User: The target is a DUF3303 domain-containing protein from Hyphomicrobiales.

Target sequence: MRMMLKARFPMEPANRAIEAGRFGRIIEATIERLEPEATYFFTERGCRAALFIFDLTDQADIPIFAEPLFSELDAELEVQPVMNAEDLTKGLDAAFTS

Starting antibody Fv, numbered sequentially along each chain: VH: EVKLHQSGAELVNPGASVKISCKAPGYNNPFIIMEWVKQRPGHGLEWIGEIFVKNGKTNYNEKFKDKATFTADTSSNTAYMQLSSLTSDDSAVYYCAKAAAQYWGQGTTVTVSS VL: DIELTQSPSSMYASLGERVTITCKASQDIRKSVNWFQQKPGKSPKTLIYHAGYLMDGVPSRFSGSGSGQDYSLIISSLEFEDMGIYYCLQLYDEPPTFGGGTKLELK

Structure prediction before any mutation:
């Protein structure tokens, strides 16, 4: 299932992680685990943020990728299903045929 | 599954240089960070430093900043470590690792003749 | 640098025995610790990341726990293939540092 993980990194924990050299390693490990189709970095409410679009096959994997972000970066996470244009078209076609 | 492949064993003379390679799979990750680790009997393991393969940014353990030099080839996802001015203290097994040391290469043995 | 003190430095254990290996950090490392196994003549194999999460393909008899400065690797029932040296590694602060290792041998 196509999913979005959006992470907002509070300023002070992120600054400490960058200074300690662990921020990049945590992001690399997250990308390696999720194998996202798209990855973006931006700012949100004055803090660093990242967005990953990925495929989730087992909901039990959510704690596995989320916990390092929570405990090491104090990250604020949003995890939810998303659609690309093809997914939306498919869903609308199915809704109107029934 | 990440498989890291390192170059073969090296037998070298004191004062020479050696260059070790580590190739990551072709997975598209904008944050490929290759780490390098030294292992000697009786001295444990020591982190040498890291290179961001995609942009060449390096970060060295201060202990090794005058010994090791990292480079990378982004097209082949290959990181290199050059060790200079070799002495017997540089005889060790050298590993590459990535993704916060979750995946390790097979090791490269460097032997500096006495 | 953050020091990691592993205990014991070596031990003998019997097949089926529960084995506990400890790693004490010189400061709080907030679960930013990996455990890896190294068999003679082989490369390291990471078993546990972030104090308690198993890498893919690692048998469920391995587990990790801990917080703050105190961490443990547990083998619930020792198998013959579990012989080797076990290391902890902290990734909380640079430079990353390693424990001194724990050599595990069969009685």
């Amino acid at each position: 299932m196509r999913m979005m993980l959006k992470a907002r990194f509070p300023m002070e924990p992120a600054n400490r992680a960058i200074e300690a050299g662990r921020f990049g390693r945590i992001i690399e490990a997250t990308i390696e685990r999720l194998e996202p189709e798209a990855t973006y970095f931006f700012t949100e409410r004055g803090c660093r943020a990242a967005l990953f679009i990925f495929d989730l096959t087992d909901q039990a994997d959510i704690p596995i990728f989320a916990e390092p972000l929570f405990s090491e970066l104090d990250a604020e996470l949003e995890v939810q299903p998303v659609m690309n244009a093809e997914d939306l078209t498919k869903g609308l076609d199915a809704a109107f045929t029934s | 599954e990440v498989k890291l492949h390192q170059s073969g064993a090296e037998l070298v003379n004191p004062g020479a240089s050696v260059k070790i390679s580590c190739k990551a799979p072709g997975y598209n990750n904008p944050f490929i960070i290759m780490e390098w680790v030294k292992q000697r009997p009786g001295h444990g393991l020591e982190w040498i430093g890291e290179i961001f393969v995609k942009n060449g940014k390096t970060n060295y353990n201060e202990k090794f900043k005058d010994k090791a030099t990292f480079t990378a080839d982004t097209s082949s996802n290959t990181a290199y470590m050059q060790l200079s001015s070799l002495t017997s203290d540089d005889s060790a097994v050298y590993y590459c690792a990535k993704a916060a040391a979750q995946y390790w290469g097979q090791g490269t043995t460097v032997t500096v003749s006495s | 640098d953050i020091e990691l003190t592993q205990s014991p430095s070596s031990m003998y254990a019997s097949l089926g025995e529960r084995v506990t290996i400890t790693c004490k950090a010189s400061q709080d490392i907030r679960k930013s610790v990996n455990w890896f196994q190294q068999k003679p003549g082989k490369s390291p194999k990471t078993l546990i990341y972030h104090a308690g999460y198993l890498m893919d393909g690692v048998p469920s008899r391995f587990s990790g726990s801990g917080s703050g400065q105190d961490y443990s690797l547990i083998i619930s029932s020792l198998e013959f293939e579990d012989m080797g040296i076990y290391y902890c590694l902290q990734l909380y602060d640079e430079p990353p540092t390693f424990g001194g290792g724990t050599k595990l041998e069969l009685k």

Advisor: All structures and binding outcomes here are computational estimates, and none has been measured.

User: If heavy-chain P30V/A99S were made, would binding to the target suffer?

Advisor: No, it is predicted to hold steady, so the parent stays. Ser99 keeps alanine's backbone hydrogen bond to target Glu28 and its packing against Glu32, while Val30 gives up only proline's faint touch on target Ile31.

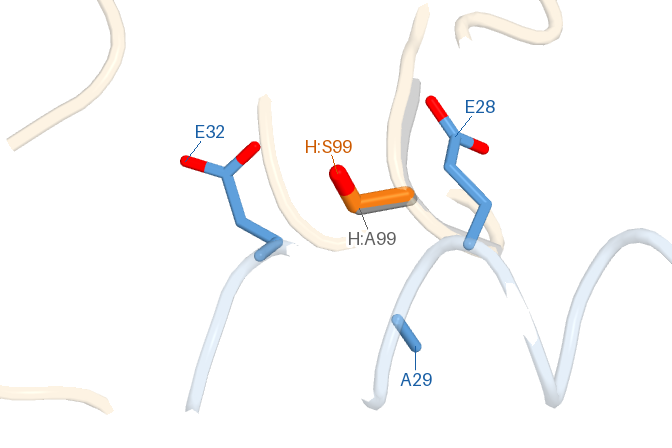
Heavy-chain A99S beside target Glu28, Ala29 and Glu32, with the old side chain gray, the new one orange and target residues blue. In every panel, a dashed line is a polar contact in that particular model; the text follows the consensus of the predictions, so the two can differ.

User: What would you anticipate from heavy-chain A100W/light-chain L91W?

Advisor: A steep predicted decline, leaving the parent in place. Both original residues lightly touch target Arg25, and the candidate has no reliable modelled pose. Two bulky rings may be more than that space can hold.

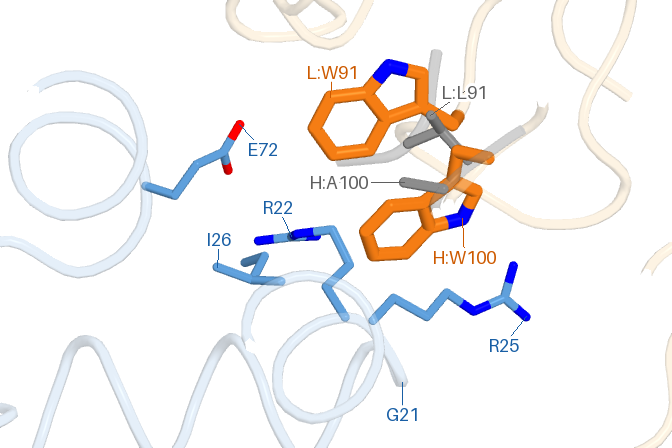
Heavy-chain A100W/light-chain L91W near target Arg22, Arg25 and Glu72.

User: True or false: heavy-chain N29G/light-chain R30F would cost some binding.

Advisor: True, predicted binding falls, and the parent stays. Gly29 loses asparagine's packing on target Ile31 and hydrogen bond to Glu32. Phe30 cannot reproduce arginine's salt bridge to target Asp74 or hydrogen bond to the Ser71 backbone. Either loss could be responsible.

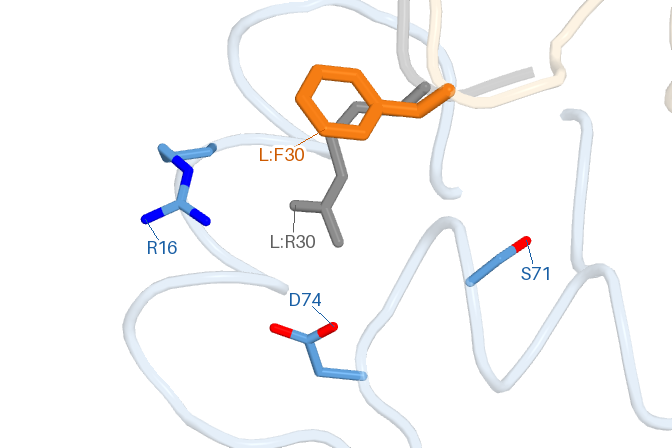
Light-chain R30F near target Ser71 and Asp74.

User: Would heavy-chain A99L/light-chain Y92W be a step backward?

Advisor: No, a predicted step forward, and this candidate becomes the parent. In light-chain CDR3, Trp92 keeps tyrosine's packing and backbone hydrogen bond with target Arg22, and its larger ring also reaches Glu72. Leu99 loses alanine's contacts with target Glu28 and Glu32 in this model. The extra ring contact may help, but neither mutation is tested alone.

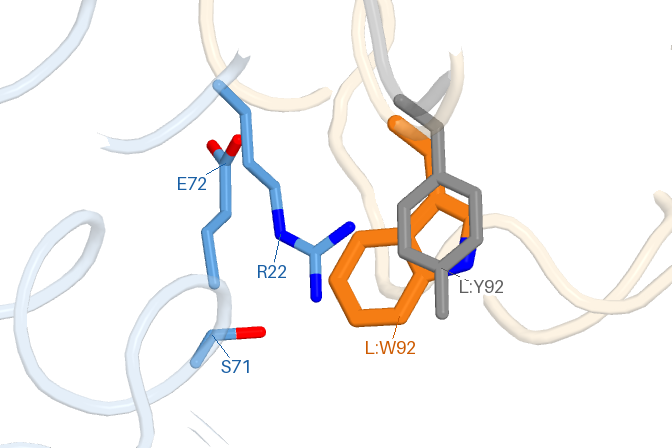
Light-chain Y92W beside target Arg22, Ser71 and Glu72.

User: Would binding suffer with heavy-chain I33H/E35Y?

Advisor: No, it should hold steady by prediction, and the parent is kept. His33 retains isoleucine's contacts with target Gly24 and Glu28, adding a side-chain hydrogen bond to Glu28 and packing on Arg25. Tyr35 trades glutamate's salt bridge to target Arg25 for a hydrogen bond. Gains and losses may cancel.

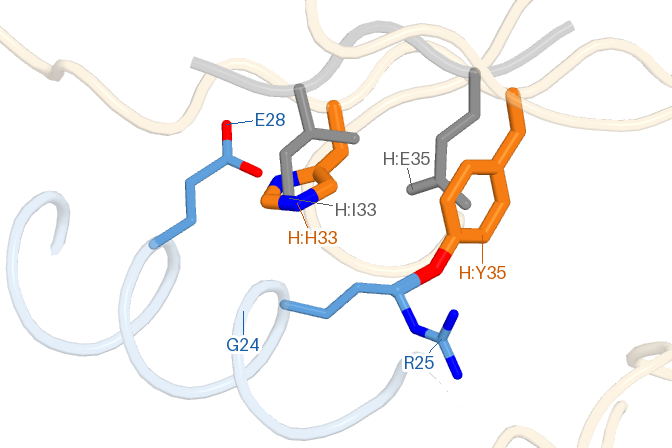
Heavy-chain I33H/E35Y beside target Gly24, Arg25 and Glu28.

User: What outcome do you expect from light-chain Y49G/L91P?

Advisor: Essentially no predicted change, so the parent stands. Gly49 removes the framework tyrosine's packing on target Arg33, suggesting that contact is dispensable. Pro91, like leucine, only grazes target Arg22 and Arg25.

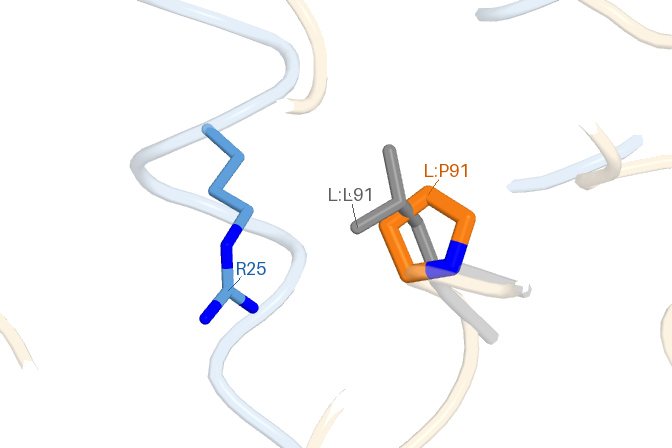
Light-chain L91P near target Arg25.

User: True or false: heavy-chain I32L/E35Y would weaken binding.

Advisor: False; predicted binding improves, and both mutations carry forward. The local contacts don't explain why. Leu32 brushes target Glu28 as isoleucine did, and both heavy-chain salt bridges to target Arg25, from positions 35 and 50, disappear. Elsewhere, heavy-chain Tyr27 gains a hydrogen bond to target Glu28, and light-chain Tyr53 gains contacts with the Ile64 backbone and Pro68, so the interface may settle differently.

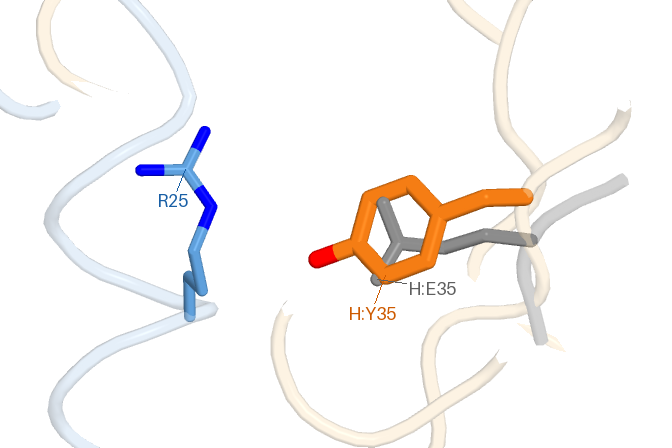
Heavy-chain E35Y near target Arg25.

User: Is heavy-chain F31K/light-chain L91E a step backward?

Advisor: Yes, predicted binding worsens sharply, with no trustworthy pose, and the parent stays. In this parent, Phe31 rests against target Ile27, Glu28, Ile31 and Phe41, while Leu91 packs against target Arg25 and bonds to it through the backbone. Lysine probably suits that largely hydrophobic patch poorly, though Glu91 could share the blame.

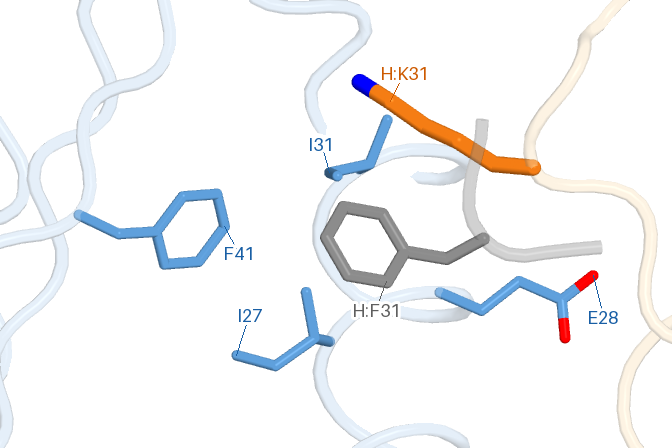
Heavy-chain F31K, laid onto the parent's pose, among target Ile27, Glu28, Ile31 and Phe41.

User: If light-chain R30N/D93M were made, would binding suffer?

Advisor: Yes, heavily in the prediction, so both are dropped. Asn30 still hydrogen-bonds to the target's Ser71 backbone but, being short and neutral, loses the Asp74 salt bridge. Position 93 only skims target Ala20 before and after, making the lost charge pair the more visible suspect.

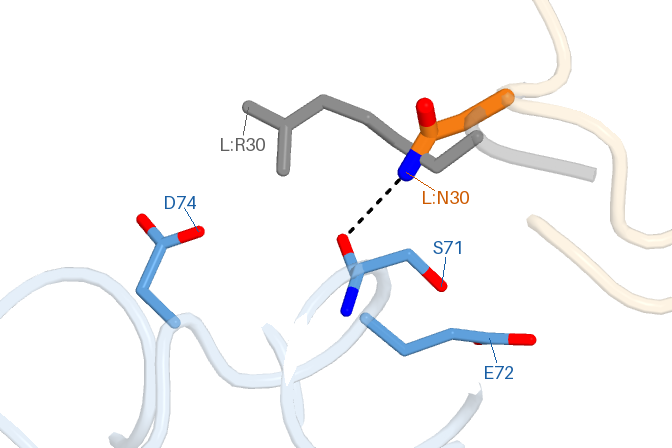
Light-chain R30N near target Ser71, Glu72 and Asp74.

User: What would you anticipate from heavy-chain N29Q/L99Q?

Advisor: A predicted decline, so the parent remains. The longer Gln29 keeps the hydrogen bond to target Glu32 but loses asparagine's packing on Ile31 and contacts with Glu28. Leu99 now lies against target Glu28, Ala29 and Glu32, and Gln99 loses the Glu28 contact. Both seem to fit this helix less closely.

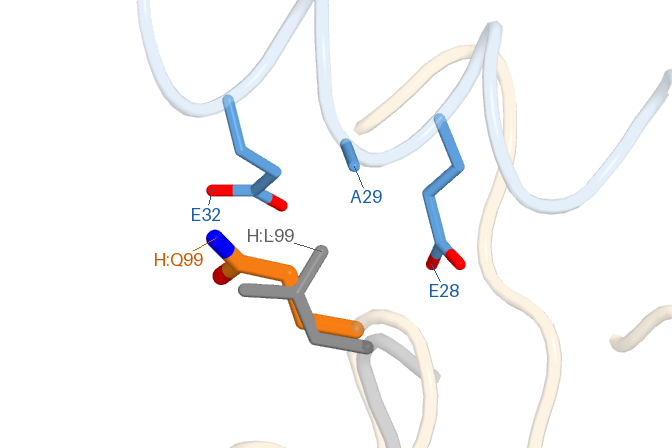
Heavy-chain L99Q beside target Glu28, Ala29 and Glu32.

User: True or false: heavy-chain F52L/light-chain S32Y would cost binding.

Advisor: True, much predicted binding is lost, and the parent is kept. Leu52 gives up only a slight touch on target Gly24. Tyr32 keeps serine's hydrogen bond to target Glu72 and reaches Arg22, but the pose shifts and heavy-chain Tyr27 loses target Glu28 and Glu32. The larger ring may push the binder out of position.

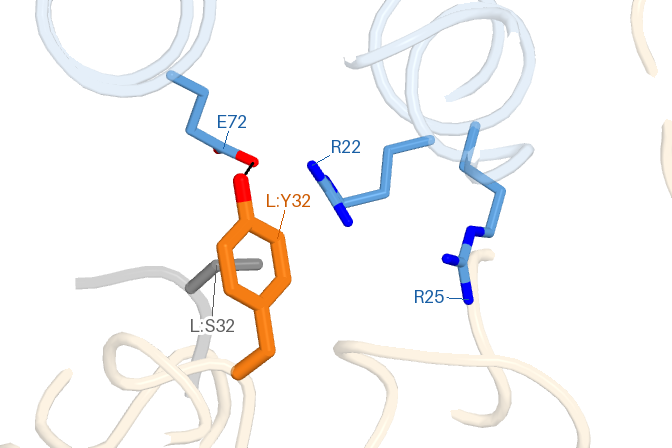
Light-chain S32Y near target Arg22, Arg25 and Glu72.

User: Would heavy-chain F31L/light-chain R30K set the binder back?

Advisor: Yes, modelled binding worsens, and neither is kept. Leu31 preserves most of phenylalanine's packing but no longer reaches target Phe41. Lys30 stays positive yet loses arginine's bonds to target Ser71 and Asp74. Even these conservative swaps may lack the necessary reach or shape.

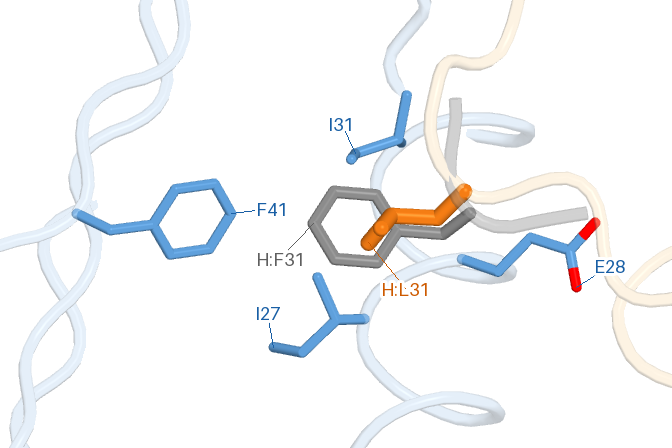
Heavy-chain F31L among target Ile27, Glu28, Ile31 and Phe41.

User: Would binding suffer with light-chain Y53W/W92Q?

Advisor: Yes, the predicted loss is large, so the parent stays. Tyr53 hydrogen-bonds to the backbone of target Pro63 and Ile64 and packs against Ile64 and Pro68, whereas Trp53 meets only Glu67. Gln92 holds target Arg22 but loses Glu72. Poorer packing at either site could explain the drop.

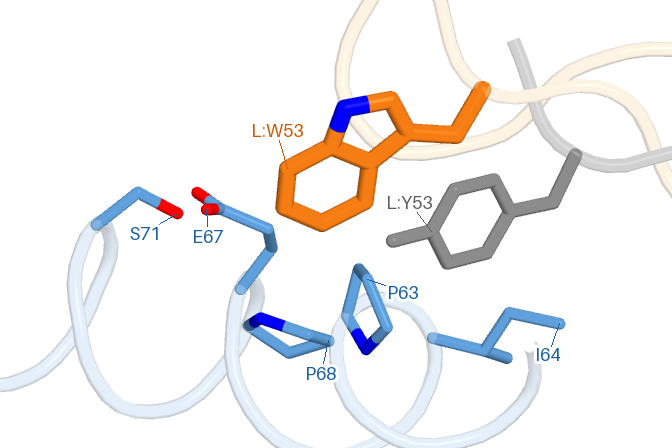
Light-chain Y53W near target Pro63, Ile64, Glu67 and Pro68.

User: What outcome would you expect from heavy-chain N29K/L99Y?

Advisor: A predicted decline, with the parent unchanged. Lys29 lies against target Ile31 and Glu32, but forms no salt bridge to replace asparagine's hydrogen bonds. Tyr99 keeps leucine's packing on target Glu28 and Ala29 while losing Glu32. Opposite charge alone appears insufficient here.

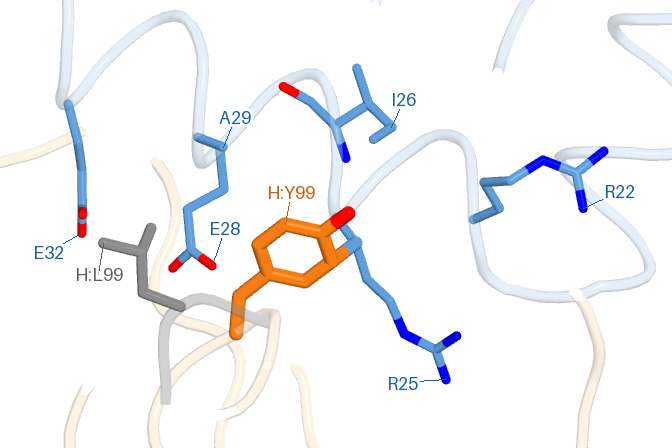
Heavy-chain L99Y near target Arg25, Glu28, Ala29 and Glu32.

User: True or false: heavy-chain A101F/light-chain Y53F would cost binding.

Advisor: False; the candidate gains predicted binding and becomes the parent. Phe53 gives up tyrosine's hydrogen bonds to the target backbone but keeps its packing on Ile64 and Pro68 and adds Glu67. Ring fit may matter more than the hydroxyl. Position 101 makes no lasting target contact before or after, though an indirect contribution remains possible.

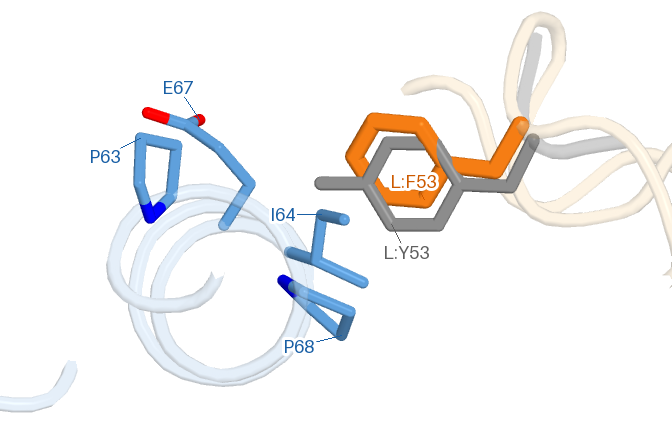
Light-chain Y53F beside target Pro63, Ile64, Glu67 and Pro68.

User: Which design is best overall?

Advisor: The one carrying heavy-chain I32L/E35Y/A99L/A101F and light-chain Y53F/Y92W. It is predicted to bind far better than the start, with a confidently modelled interface.

Its sequence: VH: EVKLHQSGAELVNPGASVKISCKAPGYNNPFLIMYWVKQRPGHGLEWIGEIFVKNGKTNYNEKFKDKATFTADTSSNTAYMQLSSLTSDDSAVYYCAKLAFQYWGQGTTVTVSS VL: DIELTQSPSSMYASLGERVTITCKASQDIRKSVNWFQQKPGKSPKTLIYHAGFLMDGVPSRFSGSGSGQDYSLIISSLEFEDMGIYYCLQLWDEPPTFGGGTKLELK

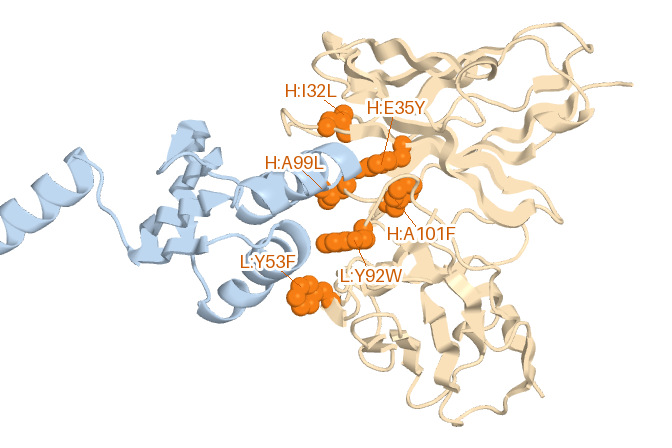
The whole final complex, with the target pale blue, the binder pale orange and side chains that differ from the start as orange spheres.

User: What does this target want from a binder?

Advisor: The mutations come in pairs, so individual preferences are inferences. On the heavy chain, the predictions favor Phe31 against the hydrophobic patch of target Ile27, Ile31 and Phe41, a short polar Asn29 bonding to target Glu28 and Glu32, and Leu99 along the same helix.

On the light chain, they favor Arg30 reaching target Ser71 and Asp74, a small Ser32 bonding to Glu72, Trp92 spanning Arg22 and Glu72, and Phe53 against Ile64, Glu67 and Pro68. The light-chain Tyr49 contact and the heavy-chain salt bridges to target Arg25 appear expendable.

The predictions argue against replacing light-chain Arg30, even with lysine, or heavy-chain Asn29 and Phe31. They also discourage bulky rings at light-chain 32, tryptophan at light-chain 53, and paired tryptophans at heavy-chain 100 and light-chain 91 beside target Arg25.